The target was a GyrI-like domain-containing protein from Tessaracoccus.

Target sequence: MTDTTDPTTPQVVNRDPATTAAVRAHERMDNLAQLYDRAFPALAEVLGQQGLEHGAPFGMYGPVDEGVVDIEIGFTTSAPVEPSGDVVPGQLPGGEYATMTHVGPYDGLGASWEALGQWIKEQGRTSGQTVFEVYTDDPVGSDPAALRTDLFWSLV

Starting minibinder sequence: NDDYFFYVIQFLSSFLGQYFLMKKLIEKNAKNEEEKKRLDALVSEAFTKSMTQDYEELKKKLQ

A model of the two together, with the target as the first chain:
């Protein structure tokens, strides 16, 4: 380990790919609650049935066109899931990212994304098209003021 | 453009996080399956309503 940094401060990292179990959708922005209501129970059921160890849930956000978003949601996993229904094996892509940890309630996530995006500009860097967040803490088992969400924005 | 993508990320991130919180709270605190179903329905309705309102506001920002 070559550095010691405050994770709430933006930084650049290189990541290895992370294996996931995911649901991918091309979904209307005003229908996301229904997508989540379908996807997360399906993910939980499939991972439970396969006995597959999994980590934190994630959301990965792609392009939006005419109010439809290309979105991928799921869990990091210790091994690829066997495909079942809408649940497929996937990856959080490796590569160079601007990253920071949002600490606090989820209604503050927008401000942290804004800070990260502004930080990328201040570094003279260009953001890429891969954007994801990982919810590393159980929101019920954690102090809300200490909840961590890791934000990742790819760099070109 | 970067401003458009940025506003969209703010919208998406906020709703996914709050969705997780509410579903986890129901799972932990519902007394039985009937209460869980009732709370799930109320939360899904509230999120659908809130997402519709916030998406309309997002569309205004993107004009």
């Amino acid at each position: 380990m070559t550095d010691t940094t405050d994770p709430t401060t933006p930084q650049v990292v290189n990541r290895d790919p992370a294996t996931t179990a995911a649901v991918r959708a091309h979904e209307r922005m005003d229908n996301l609650a229904q997508l989540y209501d379908r996807a997360f129970p399906a993910l939980a059921e499939v991972l439970g049935q396969q006995g597959l160890e999994h980590g934190a849930p994630f959301g990965m956000y792609g392009p939006v066109d005419e109010g439809v978003v290309d979105i991928e949601i799921g869990f990091t996993t210790s091994a690829p899931v066997e495909p079942s229904g809408d649940v497929v094996p996937g990856q959080l892509p490796g590569g160079e990212y601007a990253t920071m940890t949002h600490v606090g309630p989820y209604d503050g996530l927008g401000a942290s994304w804004e800070a990260l995006g502004q930080w990328i500009k201040e570094q003279g860097r260009t953001s890429g098209q891969t954007v994801f967040e990982v919810y590393t803490d159980d929101p019920v088992g954690s102090d809300p003021a200490a909840l961590r969400t890791d934000l990742f924005w790819s760099l070109v | 453009n970067d401003d458009y993508f940025f506003y969209v990320i703010q919208f998406l991130s906020s709703f996914l996080g709050q969705y997780f919180l509410m579903k986890k709270l129901i799972e932990k605190n519902a007394k039985n399956e009937e209460e869980k179903k009732r709370l799930d329905a109320l939360v899904s309705e509230a999120f659908t309503k809130s997402m519709t309102q916030d998406y309309e506001e997002l569309k205004k920002k993107l004009q």

All structures and binding outcomes described here were predicted by computation, and none was measured.

## Variant 1

F5G+F6Y+L16N was applied to the starting binder, the initial reference. Its Phe5 had packed against target Val131 and Trp153, Phe6 against Trp113, Glu114 and Trp153, and Leu16 against Tyr36, Phe40, Tyr61 and Tyr135. Binding was predicted to weaken. No reliable pose emerged, possibly because Gly5 and Asn16 offered these aromatic patches little nonpolar surface.

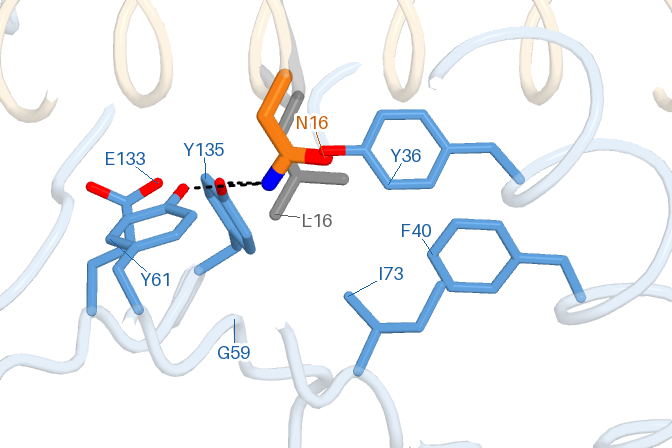
L16N near target Tyr36, Phe40, Tyr61 and Tyr135, with the old side chain gray, the new one orange and target residues blue. In every panel, a dashed line is a polar contact in that particular model; the text goes by what most predictions agree on, which may be fewer bonds.

## Variant 2

F5M+V8S+Y19D altered binder Phe5 again, along with Val8, which lay against target Met29 and Val64, and Tyr19, which contacted Phe40 and hydrogen-bonded to Tyr36 and Asp37. The variant was computed to bind much less strongly than the reference. Its placement was uncertain, but Asp19 may have been repelled by target Asp37.

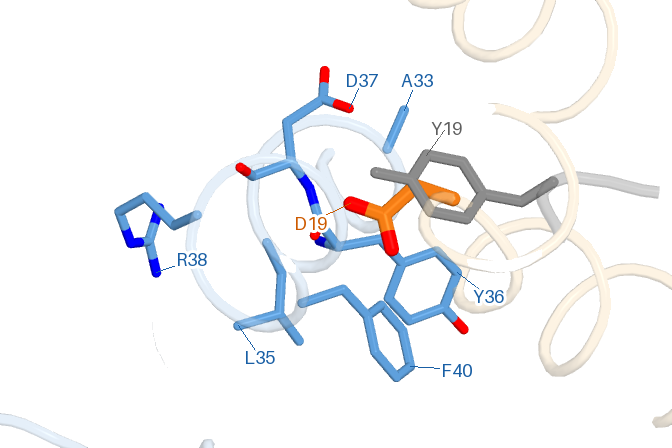
Y19D, overlaid on the reference pose, near target Tyr36, Asp37 and Phe40.

## Variant 3

Before G17E+F20A+L25Y, the backbone of binder Gly17 hydrogen-bonded to target Tyr135, Phe20 packed against Phe40, Pro57 and Tyr135, and Leu25 touched Val140. The combination was predicted to be highly detrimental to binding. It yielded no dependable model, and removal of the Phe20 ring was one plausible cause.

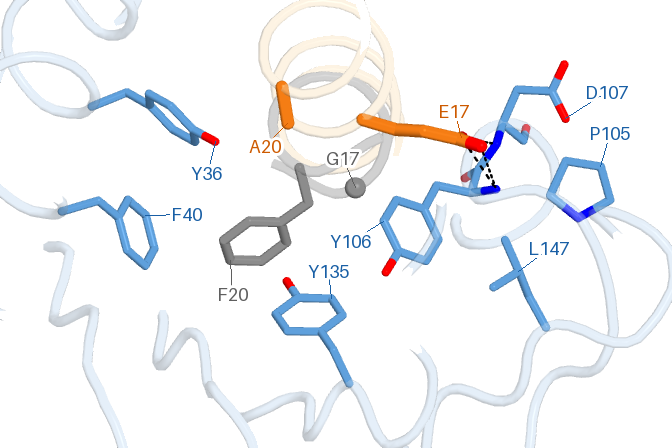
G17E+F20A near target Phe40, Tyr106 and Tyr135.

## Variant 4

F5I+L12D+G17Y revisited binder Phe5 and Gly17 and replaced Leu12, which rested on target Met29 and Tyr61. It was predicted to impair binding severely. The complex could not be modelled with confidence, perhaps because burying Asp12 against nonpolar side chains would be costly.

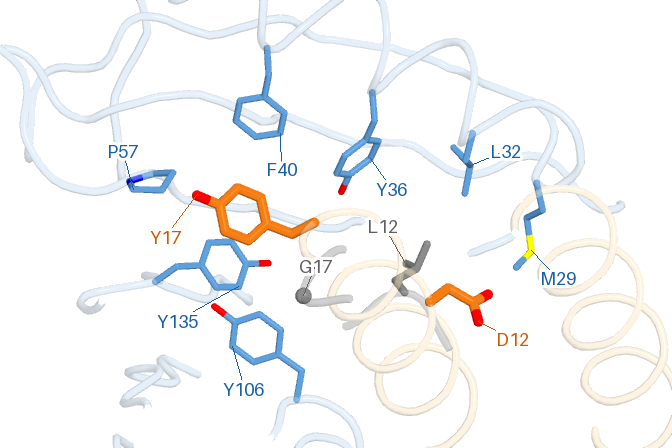
G17Y+L12D near target Met29, Tyr106 and Tyr135.

## Variant 5

L16I+K23L changed binder Leu16, among the target's aromatic residues, and Lys23, which formed a salt bridge with target Asp37. In simulations, the variant was predicted to bind less favorably than the reference. No convincing pose was found. Leucine could not preserve the salt bridge, and β-branched isoleucine may have fitted poorly, but the two effects were not separated.

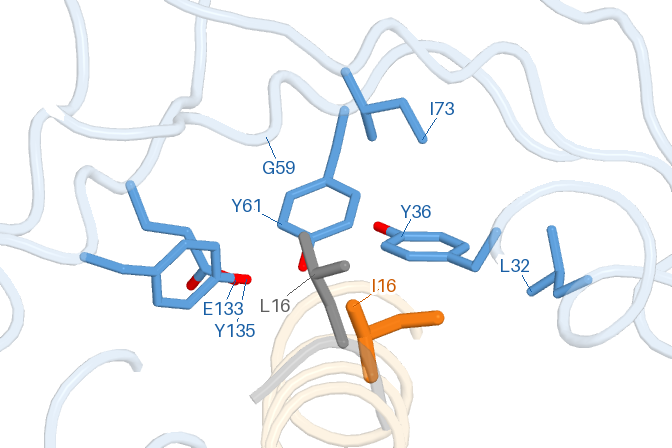
L16I near target Tyr36, Tyr61 and Tyr135.

## Variant 6

F5V+K24E+L58F replaced binder Phe5, Lys24 and Leu58. Lys24 had paired with target Asp138 and packed against Pro139 and Val140, while Leu58 only grazed Met29. Association with the target was expected to weaken. The pose was unresolved, although charge reversal beside target Asp138 and a smaller side chain at binder position 5 were both plausible liabilities.

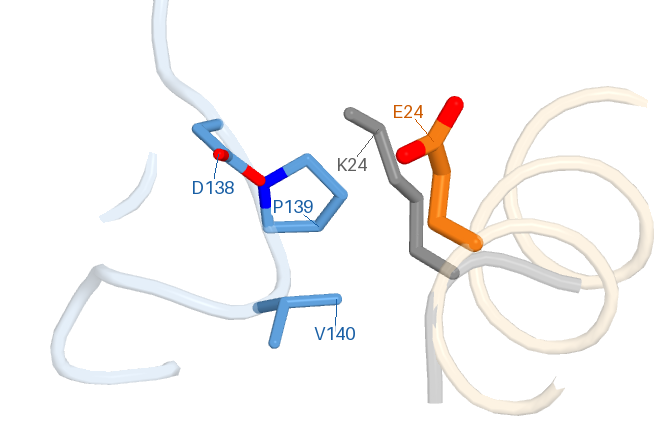
K24E beside target Asp138, Pro139 and Val140.

## Variant 7

G17Y+K24R+F47W altered binder Gly17, next to target Tyr135; Lys24, paired with Asp138; and Phe47, marginally in contact with Ala33. The variant was computed to bind about as strongly as the reference, which was retained.

Binder Tyr17 hydrogen-bonded to the backbone of target Gly104 and packed against Pro105, Tyr106, Leu109, Tyr135 and Leu147. Arg24 kept the salt bridge, and Trp47 remained peripheral. Backbone hydrogen bonds to target Gly110 and Asp37 were lost, possibly offsetting the gains. Because Tyr17 was accommodated here, it was unlikely to explain variant 4 by itself.

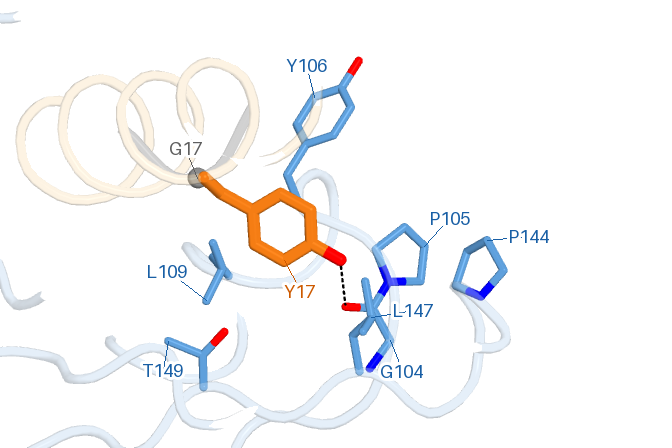
G17Y among target Gly104, Pro105, Tyr106, Leu109 and Leu147.

## Variant 8

Before I9V+S50K+M51L, binder Ile9 packed against target Tyr61, Trp113 and Val131, Ser50 had no persistent contact, and Met51 touched Leu32. The combination was predicted to be highly beneficial for binding and became the reference.

Binder Val9 retained target Tyr61 and Trp113, Leu51 lay against Met29, and Lys50 stayed unengaged. Binder Phe6, Gln10 and Leu12 gained contacts with target Gly117, Glu114 and Val69, respectively, while Val8 and Phe11 left Met29. The first helix may have settled more favorably, but no single mutation could be credited.

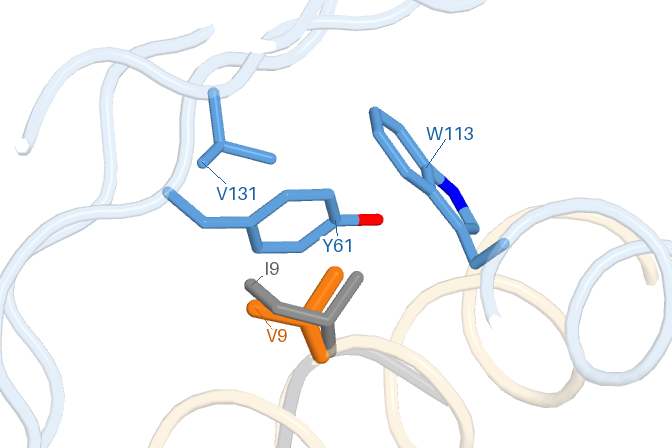
I9V beside target Tyr61, Trp113 and Val131.

## Variant 9

Q10L+L16A replaced binder Gln10, which contacted target Gly110 and Glu114, and Leu16, now against Leu32 and Tyr36. The pair was predicted to impair binding greatly. Leu10 added target Trp113, but Ala16 retained only Tyr36, and binder Phe20 lost Tyr135. Alanine probably left the aromatic patch underfilled.

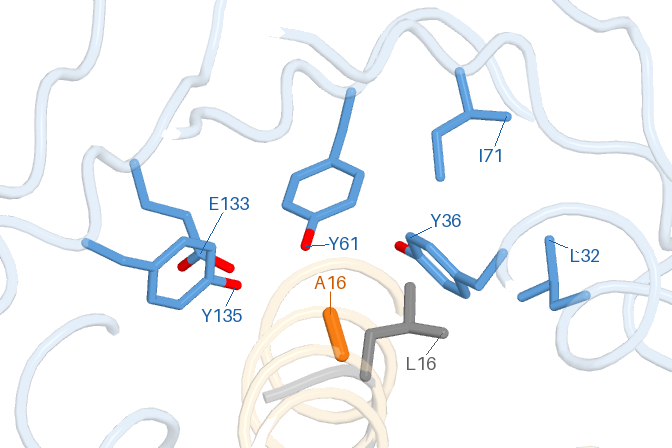
L16A near target Leu32, Tyr36 and Tyr135.

## Variant 10

F20N+K24I changed binder Phe20, which packed against target Phe40, Pro57, Tyr135 and Pro139, and Lys24, the partner of Asp138. The variant was modelled as binding far less favorably than the reference. Asn20 scarcely reached target Phe40, and Ile24 kept only Val140. Losing both aromatic packing and a salt bridge probably loosened this end of the helix.

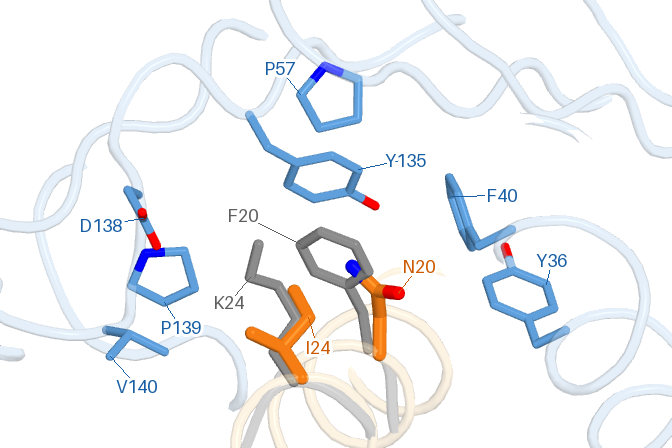
F20N+K24I near target Phe40, Pro57, Asp138 and Val140.

## Variant 11

F20D+K24E+K28N altered the same two binder positions and Lys28, which rested on target Val140. Binding was expected to weaken sharply. No trustworthy pose was obtained, consistent with placing one carboxylate on a hydrophobic patch and another beside target Asp138.

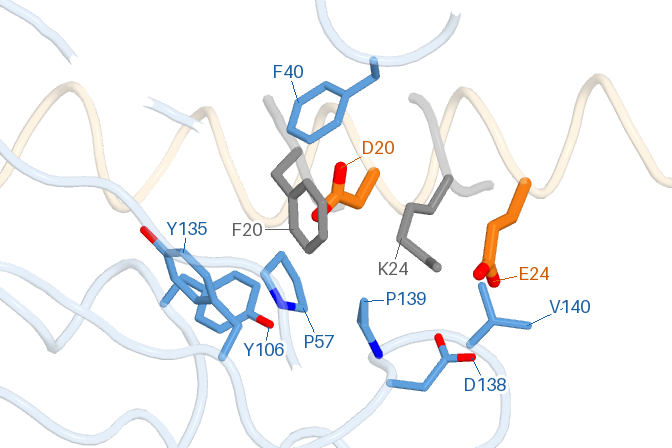
K24E+F20D near target Phe40, Tyr135 and Asp138.

## Variant 12

Y4W+L16I+Y19E replaced binder Tyr4, which touched target Val64; Leu16, against Leu32 and Tyr36; and Tyr19, which contacted Ala33 and Tyr36 and hydrogen-bonded to Asp37. Computed binding was much weaker than for the reference. The pose was indeterminate, but Ile16 and an acid near target Asp37 had each appeared in an earlier unfavorable variant.

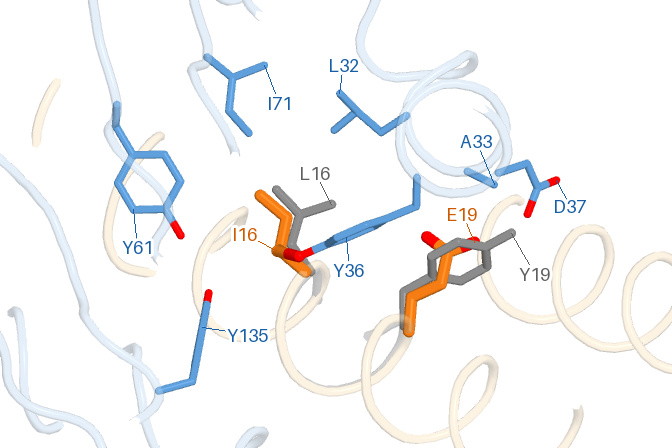
L16I+Y19E near target Leu32, Tyr36 and Asp37.

## Variant 13

Before Q18T+T48V, binder Gln18 packed against target Tyr106 and Asp107, and Thr48 against Asp30. The pair was expected to be very detrimental to binding. Both new side chains made only glancing contact. Threonine's shorter reach and lower helix propensity may have contributed, although the contacts did not readily explain so large an effect.

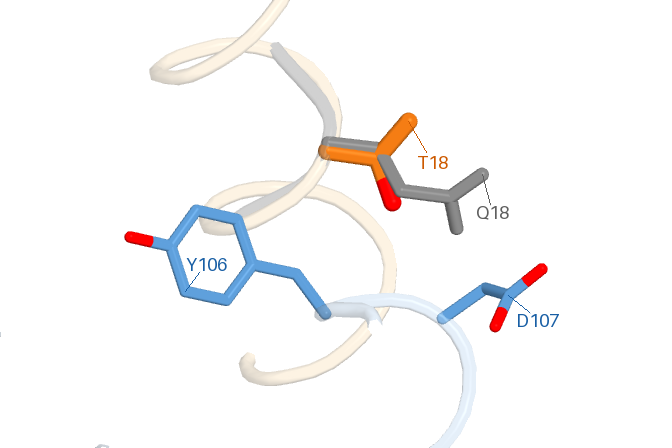
Q18T beside target Tyr106 and Asp107.

## Variant 14

Q10N+Y19M+K28S changed binder Gln10, against target Gly110 and Glu114; Tyr19, bonded to Asp37; and Lys28, against Val140. It was predicted to impair binding substantially, and no reliable complex resulted. Methionine lacked tyrosine's ring and hydroxyl, suggesting that position 19 needed more than the absence of negative charge, although the other mutations may have contributed.

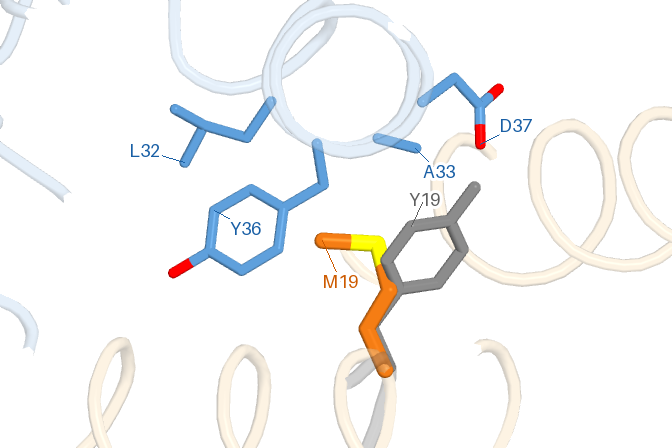
Y19M near target Ala33, Tyr36 and Asp37.

## Variant 15

Y7K+T52V replaced binder Tyr7, which had no stable target contact, and Thr52, which brushed target Asp30. In simulations, the variant was predicted to bind more favorably, and it became the reference. Val52 packed against target Asp30, Lys7 lightly contacted Glu114, and binder Ser14 gained a hydrogen bond to the Gly110 backbone. Closer packing and charge complementarity may both have helped.

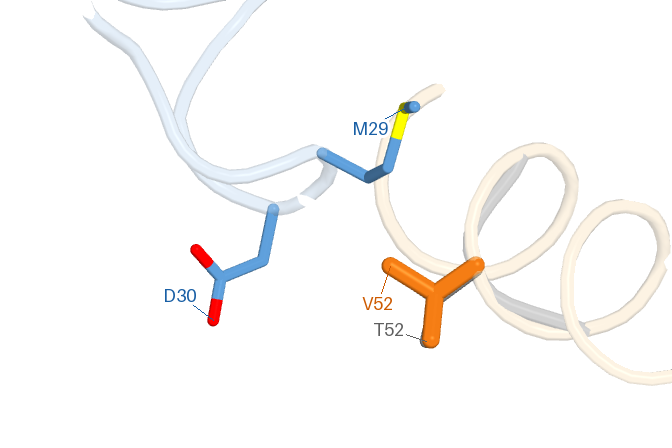
T52V beside target Met29 and Asp30.

## Variant 16

S14E+K23R+D54K altered binder Ser14, hydrogen-bonded to the backbone of target Asp107 and Gly110; Lys23, paired with Asp37; and Asp54, which had no lasting contact. Binding was expected to strengthen, and the variant became the reference.

Binder Glu14 packed against target Asp107, Leu109 and Gly110, keeping the Gly110 hydrogen bond. Arg23 preserved the salt bridge, and Lys54 remained unengaged. The backbones of binder Leu12 and Ser13 gained hydrogen bonds to target Tyr61 and Tyr135, respectively. Despite some packing losses elsewhere, this suggested a better-seated helix, attributable only to the combination.

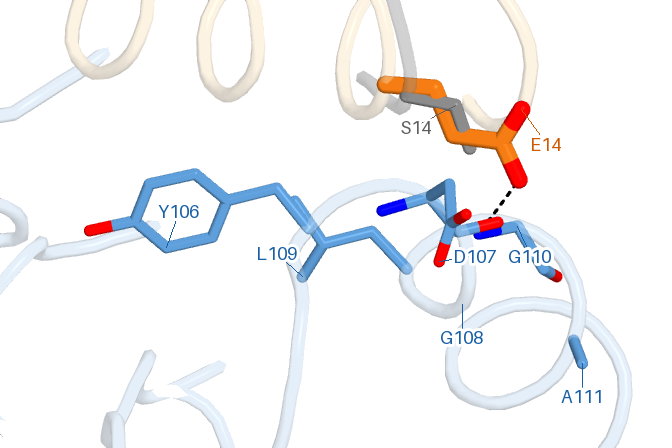
S14E beside target Asp107, Leu109 and Gly110.

## Variant 17

L16A+Q18G shortened binder Leu16, now against target Tyr36, Phe40 and Tyr135, and Gln18, which only skimmed Tyr106 and Asp107. The variant was computed to bind less strongly than the reference. Ala16 kept only target Tyr36, and Gly18 barely reached Tyr106. The recently gained backbone hydrogen bonds disappeared, as did a salt bridge between binder Lys7 and target Glu114. An underfilled patch and a more flexible helix were plausible causes.

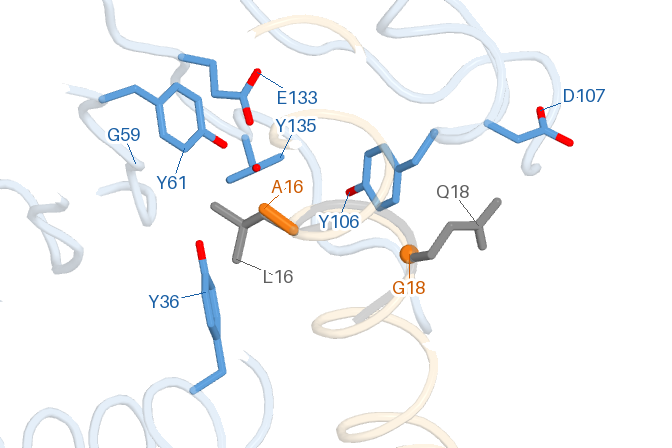
L16A+Q18G near target Tyr36, Tyr106, Asp107 and Tyr135.

## Resulting design and target preferences

Variant 16 was the best design overall, carrying Y7K+I9V+S14E+K23R+S50K+M51L+T52V+D54K. It was predicted to bind far better than the starting binder, with a confidently modelled interface.

Final sequence: NDDYFFKVVQFLSEFLGQYFLMRKLIEKNAKNEEEKKRLDALVSEAFTKKLVQKYEELKKKLQ

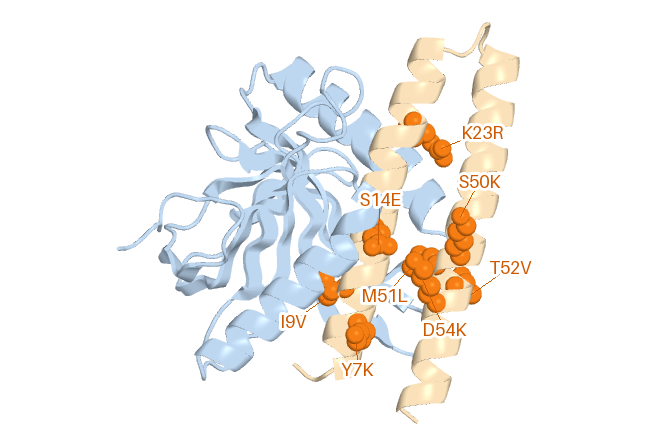
The final complex, with the target pale blue, the binder pale orange and side chains differing from the start as orange spheres.

The predictions favored a first helix that presented hydrophobic side chains to the target's aromatic surface. Binder Phe5, Phe6, Val9 and Leu12 together covered target Tyr61, Trp113, Val131 and Trp153, while Leu16 and Phe20 met Phe40 and Tyr135. Polar anchoring came from binder Ser13, bonded to target Trp113 and Glu133, from Tyr19 at Asp37, and from Glu14 at Gly110. On the second helix, aliphatic Leu51 and Val52 suited target Met29 and Asp30.

Basic residues were favored around this core, with binder Lys7, Arg23 and Lys24 pairing with target Glu114, Asp37 and Asp138, respectively. Binder position 17 accommodated glycine or, in one combination, tyrosine.

The predictions argued against replacing binder Phe5, Leu16, Tyr19 or Phe20, shortening Gln18, placing acids at positions 12, 19, 20 or 24, or removing the positive charge at 23 or 24. Because every variant combined mutations, these preferences remained inferences about individual positions.